# Editing a nanobody against the thioredoxin-like protein YdfQ

Target, YdfQ from Prolixibacter (possibly one domain of it): MHFEELVETEALVLLYFTGPNCSVCHVLRPKVEALVQSEFPKVAFRAVSVDQEPELAASFSVFTVPTVIFFAEGKETFRKVRAFSLDELQGDMSRIYRFFED

Starting nanobody: QVQLVESGGGLVQAGGSLRLSCVVSGSVSDASVTGWYRQAPGKQRELVAAILPRGRTKYVDSVKGRFTISKDNAKKTVYLQMNSLKPEDTADYFCNLDNLARPGDDVWGQGTQVTVSS

Co-folded model of the target and the binder:
């Protein structure tokens, strides 16, 4: 409910799906958060624990972690599953973020 | 499959107005951004204005307060009302359709020339 409402009401949302037994997720998360804070300050970043929110993860068709999904104006624009670089993430986010910069 | 046709350009005196139209044919995603870009001779193409699917607009600073982007979904047309035109607004103006859900899938029109004389 809250994450679905967030996606619909915020202009830009990055959902980061993680889990307690995912060591890669724990290493990657602070790097993604730092990227968002520094380069994409208008993006609402939210982490989703798939063990705490299994129905939500299923509703977004998230079956593995880490998974990131980027939403603009309530629409999924891309997702990245498991193996992705911060450069790839930044490039894909930048393509869309340009319309929201002042 | 999707095509964009611009019209409404021309020669106008400084201080004048023009209204550009971009007619979109074909199937357009509800995740599409329509934008106006311009390119003056010897310069890179730059975004002038964009209208997002939910109606959010973006303008480059140099045209804020003078230009207005709007759309008519029934006519599948996006407009750029250009008021208080200046010689530095002289350029080829291009319509662009960017599907937010399909990266790298931009569609461009052929452009319409706007010339503002002093």
């Amino acid at each position: 409910m809250h994450f679905e409402e967030l996606v619909e009401t915020e202009a830009l949302v990055l959902l980061y799906f993680t889990g307690p037994n995912c060591s890669v997720c724990h290493v990657l998360r602070p790097k993604v958060e730092a990227l968002v804070q520094s380069e994409f300050p208008k993006v609402a970043f939210r982490a989703v624990s798939v063990d705490q929110e299994p129905e939500l993860a299923a509703s977004f068709s998230v079956f593995t972690v880490p998974t990131v999904i980027f939403f603009a104006e309530g629409k999924e624009t891309f997702r990245k599953v498991r193996a992705f670089s911060l450069d790839e993430l930044q490039g894909d986010m930048s393509r869309i973020y340009r319309f929201f910069e002042d | 499959q999707v095509q964009l046709v611009e019209s409404g350009g021309g020669l106008v005196q400084a201080g004048g107005s023009l209204r550009l139209s971009c007619v979109v044919s074909g199937s357009v995603s509800d995740a599409s951004v329509t934008g106006w870009y311009r390119q003056a001779p010897g310069k890179q193409r730059e975004l002038v204005a964009a209208i997002l699917p939910r109606g959010r607009t973006k303008y480059v600073d140099s045209v804020k307060g003078r230009f207005t982007i709007s759309k008519d979904n029934a006519k599948k047309t996006v407009y750029l009302q250009m008021n208080s035109l200046k010689p530095e607004d002289t350029a080829d103006y291009f319509c662009n359709l960017d599907n937010l859900a399909r990266p790298g899938d931009d569609v461009w029109g052929q452009g319409t020339q706007v010339t503002v004389s002093s």

The site combines a target helix bearing Asp92, Arg95, Ile96, Arg98, Phe99 and Phe100, the stretch from Ala72 to Thr77, and nearby Glu8, Glu101 and Asp102. The nanobody's CDR1 loop meets Lys75 and Phe99, CDR2 spans Glu8, Glu73 and the helix end, and CDR3 lies against the helix. Residues are numbered sequentially along each chain, not by an antibody scheme.

All structures and binding effects here are computed predictions, not laboratory measurements. Each variant is built on the running best and compared with it.

## 1. Lys58→Arg

Taken on its own, Lys58→Arg in CDR2 appears binding-neutral in the prediction. Arginine keeps the hydrogen bond to the target's Glu101 backbone but gives up packing on Phe99. Either long, positive side chain seems adequate, and Lys58 stays.

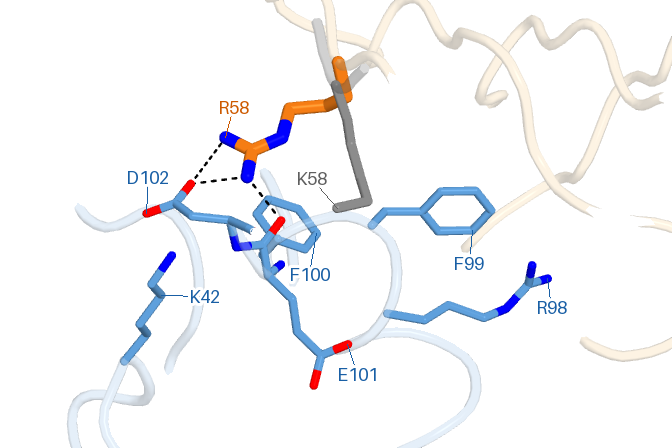
Lys58→Arg near Phe99 and Glu101, with the old side chain gray, the new one orange and target residues blue. Throughout, dashed lines are the polar contacts of just the one model drawn; the discussion ignores those that don't recur across predictions.

## 2. Leu100→Tyr

If Leu100→Tyr is engineered into CDR3, the target is predicted to find the nanobody a looser partner. Both residues pack on the target's Ile96 and make a backbone hydrogen bond to Arg95. Tyrosine reaches Ala72 and Thr77 but leaves Phe99, suggesting that its ring fits this hydrophobic spot less well. Leu100 remains.

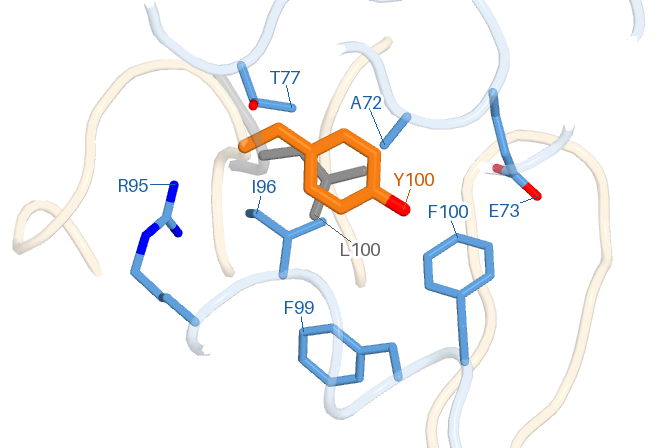
Leu100→Tyr among target residues Ala72, Thr77, Ile96 and Phe99.

## 3. Asp30→Thr, Leu52→Ile and Leu100→Trp

The modelled interaction suffers when Asp30→Thr, Leu52→Ile and Leu100→Trp come together. In CDR1, Thr30 replaces a salt bridge to the target's Lys75 with a hydrogen bond. In CDR2, Ile52 keeps the target's Phe99 but loses Glu73 and Phe100. Trp100 retains leucine's contacts and adds the target's Ala72, Thr77 and Phe100. No single edit can be blamed, and none is kept.

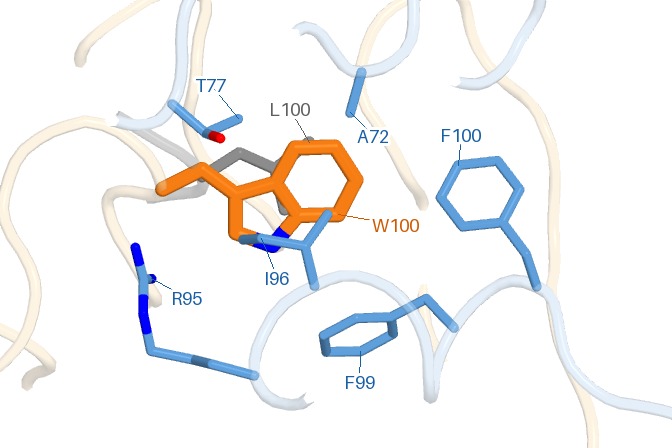
Leu100→Trp with target residues Ala72, Thr77, Ile96, Phe99 and Phe100.

## 4. Asp30→Ser

By itself, Asp30→Ser appears to leave predicted binding about the same. The salt bridge to the target's Lys75 becomes a hydrogen bond, so a small polar partner may suffice even without a charge. Asp30 is retained.

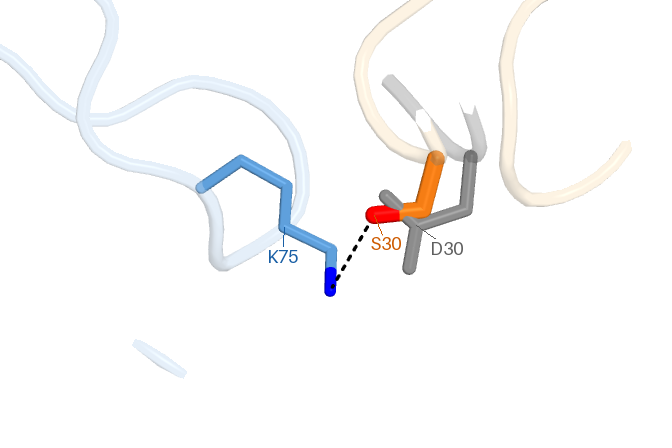
Asp30→Ser beside the target's Lys75.

## 5. Leu100→Pro

With Leu100→Pro built in, the target is expected to find a looser partner. Proline packs on the target's Thr77 and Ile96 but loses Phe99 and the backbone hydrogen bond to Arg95. It has no amide hydrogen and restricts the backbone, which may reshape CDR3. The nanobody's Ala101 gains a backbone bond with Thr77, but the edit is dropped.

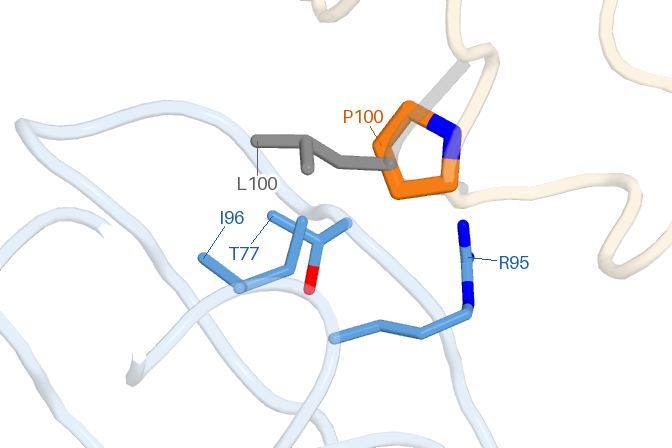
Leu100→Pro near Thr77, Arg95 and Ile96, with the old binder laid onto the new pose.

## 6. Lys58→Glu

The predicted interaction between the target and the Lys58→Glu variant suffers. Glutamate still packs on the target's Phe99, and its hydrogen bond goes to the backbone of Asp102 instead of Glu101. It also brings a negative charge close to Asp102. Repulsion would explain why this edit fares poorly where arginine is tolerated. Lys58 stays.

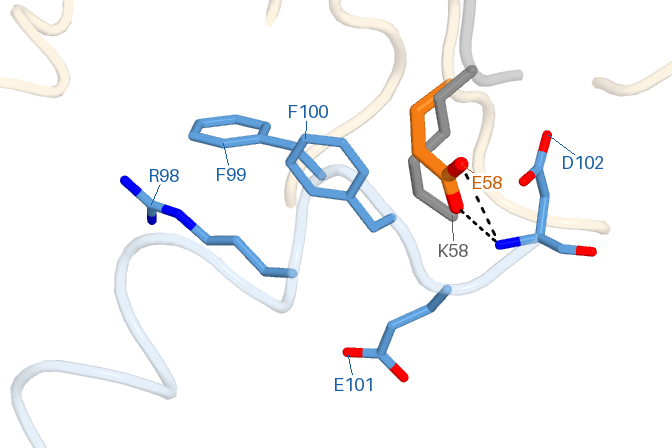
Lys58→Glu near the target's Phe99, Glu101 and Asp102.

## 7. Arg54→Gly

Alone, Arg54→Gly in CDR2 appears to disfavor binding in the model. Arginine forms a salt bridge with the target's Glu8, hydrogen-bonds to the backbones of Glu8 and Glu73, and packs on Glu73. Glycine keeps only the bond from its own backbone to Glu73. This acidic patch seems to reward a long, positive side chain, and Arg54 remains.

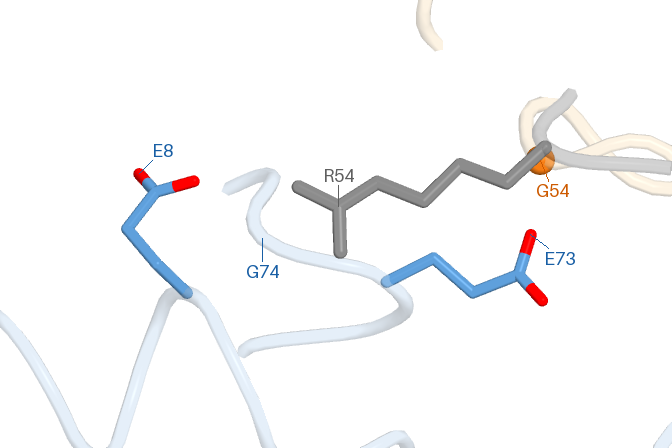
Arg54→Gly with target residues Glu8, Glu73 and Gly74.

## 8. Pro103→Lys

If Pro103→Lys is engineered into CDR3, the target is predicted to find a tighter partner. Lysine preserves proline's packing on the target's Arg95 and adds a salt bridge with Asp92. Its hydrocarbon stem and charged tip likely let it serve both helix residues. This variant becomes the running best.

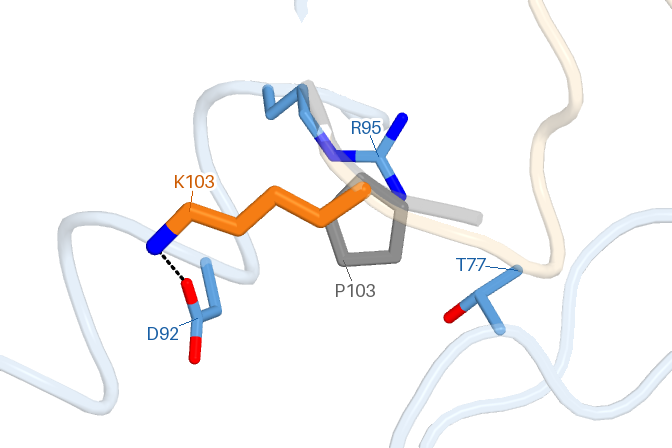
Pro103→Lys beside the target's Asp92 and Arg95.

## 9. Pro53→Leu

The computed interaction benefits from Pro53→Leu in CDR2. Proline only grazes the target's Glu73, whereas leucine packs on Glu73 and Lys75 and makes a backbone hydrogen bond to Glu73. Freeing the backbone amide and covering the stems of these charged residues plausibly outweighs a salt bridge lost between the nanobody's Arg56 and Glu73. Leu53 is carried forward.

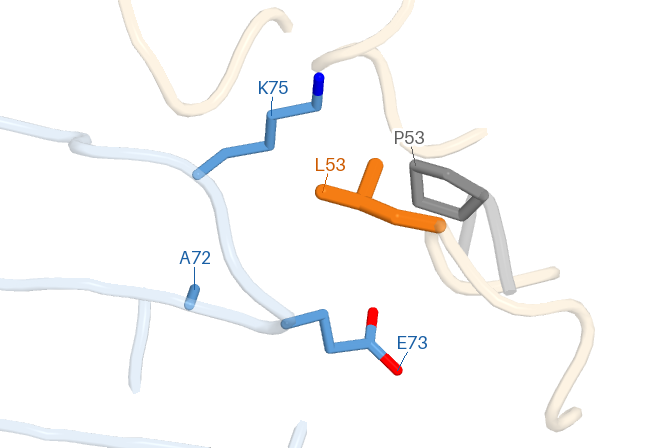
Pro53→Leu with target residues Ala72, Glu73 and Lys75.

## 10. Arg54→Asn

Taken on its own, Arg54→Asn is predicted to disfavor binding. Asparagine hydrogen-bonds to and packs on the target's Glu73 but, being short and neutral, loses Glu8. The nanobody's Arg56 regains its salt bridge, while its Leu47 and Ala50 slip off the target's Phe99. As with glycine, losing Glu8 is a likely cause, and Arg54 stays.

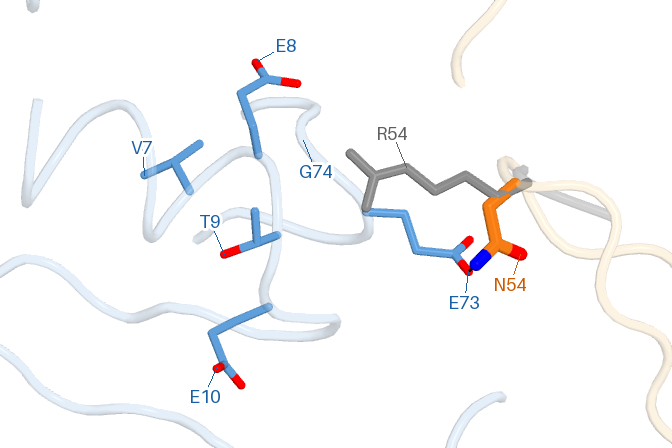
Arg54→Asn near the target's Glu8 and Glu73.

## 11. Leu52→Lys, Arg56→Ser and Arg102→Lys

Given Leu52→Lys, Arg56→Ser and Arg102→Lys together, the target is expected to find a tighter partner. Lys52 keeps leucine's packing on the target's Phe99 and Phe100 and adds a hydrogen bond to the Phe99 backbone, near the helix end where carbonyls welcome donors. Nanobody positions 56 in CDR2 and 102 in CDR3 make only glancing contact before and after. The new bond is a plausible contributor, but no edit is isolated. All three enter the running best.

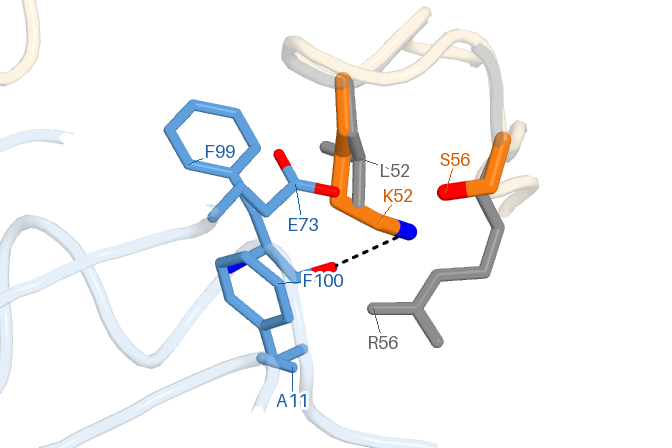
Leu52→Lys and Arg56→Ser with target residues Glu73, Phe99 and Phe100.

## 12. Lys52→Arg

The predicted interaction between the target and the Lys52→Arg variant is essentially unaffected. Arginine keeps the hydrogen bond to the target's Phe99 backbone and the packing on Phe100, though it no longer packs on Phe99. Either long donor seems to serve, and Lys52 is retained.

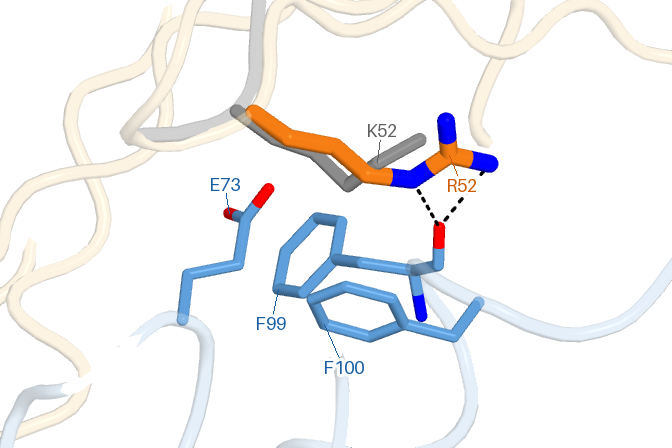
Lys52→Arg near the target's Glu73, Phe99 and Phe100.

## 13. Lys102→Ser

In isolation, Lys102→Ser appears binding-neutral in the model. Lysine merely brushes the target's Thr77 and Arg95, and serine only Arg95, so this side chain probably contributes little. Lys102 stays.

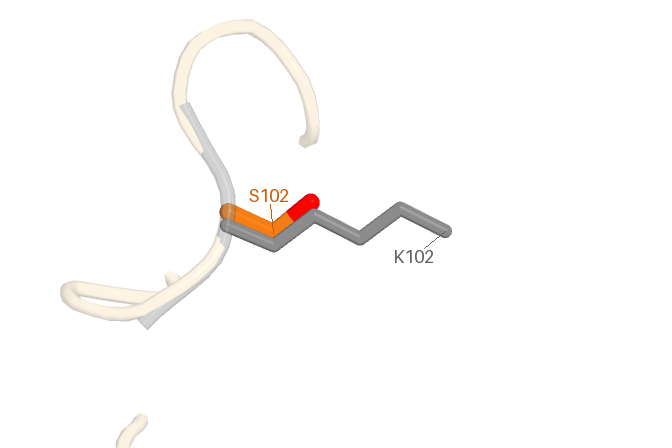
Lys102→Ser, with no target residue close enough to be drawn.

## 14. Asp98→Ser

If Asp98→Ser is engineered into CDR3, the target is predicted to find an essentially unchanged partner. Serine still packs on the target's Phe99 but forfeits salt bridges with Arg95 and Arg98. The contacts do not explain this tolerance, although ion pairs often add little once the cost of shedding water is paid. Asp98 remains.

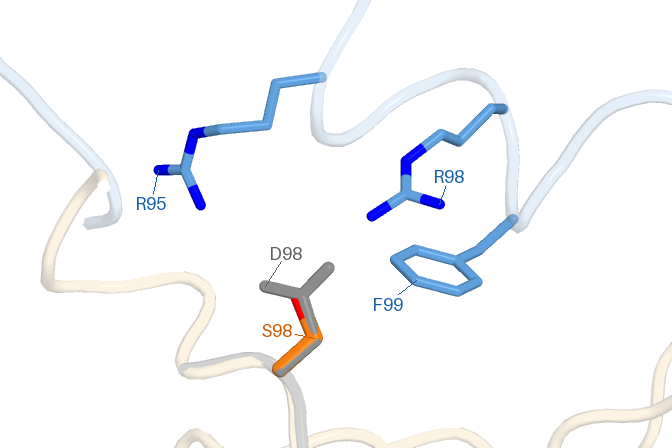
Asp98→Ser with target residues Arg95, Arg98 and Phe99.

## 15. Asp30→Gly

The modelled interaction suffers greatly with Asp30→Gly. The salt bridge to the target's Lys75 dwindles to a faint contact. Despite some gains elsewhere, the nanobody's Tyr37, Leu47 and Leu53 lose their hydrogen bond or packing with the target's Arg98, Phe99 and Glu73, respectively. Since serine is tolerated, the likely cause is losing a polar link altogether, or a more flexible CDR1. Asp30 stays.

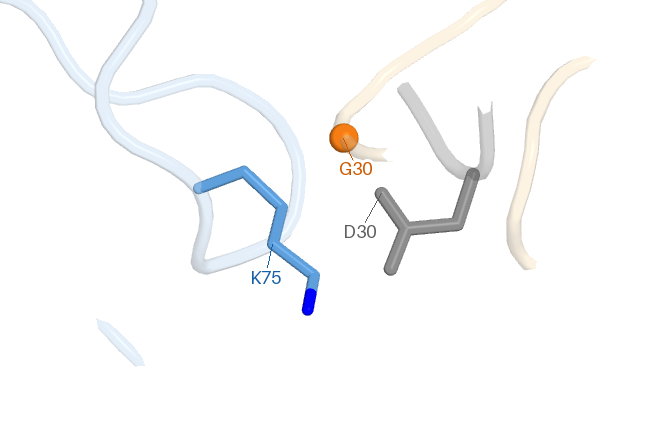
Asp30→Gly beside the target's Lys75.

## 16. Val33→Glu, Lys52→Ile and Arg54→Tyr

Taken together, Val33→Glu, Lys52→Ile and Arg54→Tyr appear to strongly disfavor binding in the prediction. No reliable bound arrangement emerges, so the new contacts are unknown. The edits put a charge in CDR1 where valine packs on the target's Phe99, remove the donor to the Phe99 backbone, and take away Glu8's positive partner. Any could contribute, and none is kept.

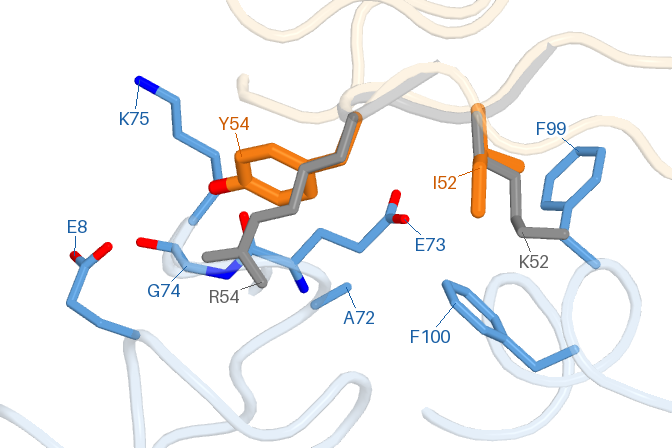
Arg54→Tyr and Lys52→Ile near Glu8, Glu73, Phe99 and Phe100, with the variant laid onto the earlier design's pose.

## What this target wants

The best design overall is variant 11, carrying Leu52→Lys, Pro53→Leu, Arg56→Ser, Arg102→Lys and Pro103→Lys. It is predicted to bind far better than the starting nanobody, with a confidently modelled interface.

Final sequence: QVQLVESGGGLVQAGGSLRLSCVVSGSVSDASVTGWYRQAPGKQRELVAAIKLRGSTKYVDSVKGRFTISKDNAKKTVYLQMNSLKPEDTADYFCNLDNLAKKGDDVWGQGTQVTVSS

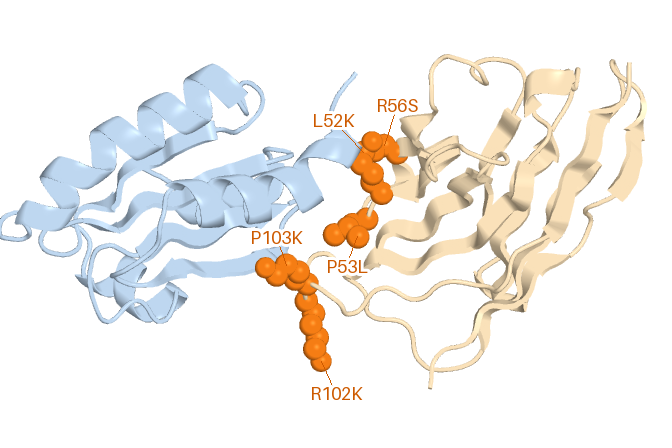
The whole final complex, with the target pale blue, the binder pale orange and side chains that differ from the start as orange spheres.

The predicted interface centers on the target's Phe99, surrounded by the nanobody's Val33, Leu47, Ala50, Lys52, Lys58, Asp98 and Leu100. The predictions favor leucine at nanobody position 100, against the target's Ile96 and Phe99, and at 53, against Glu73 and Lys75.

Around this core, they favor long, positive side chains: arginine at 54 for the target's Glu8, lysine at 103 for Asp92, and lysine or arginine at 52 and 58 for backbone groups near the helix end. Position 30 needs a polar partner for Lys75, such as aspartate or serine, while 98 and 102 tolerate serine.

The predictions argue against glycine at 30, short neutral residues at 54, a negative charge at 58, and tyrosine or proline at 100.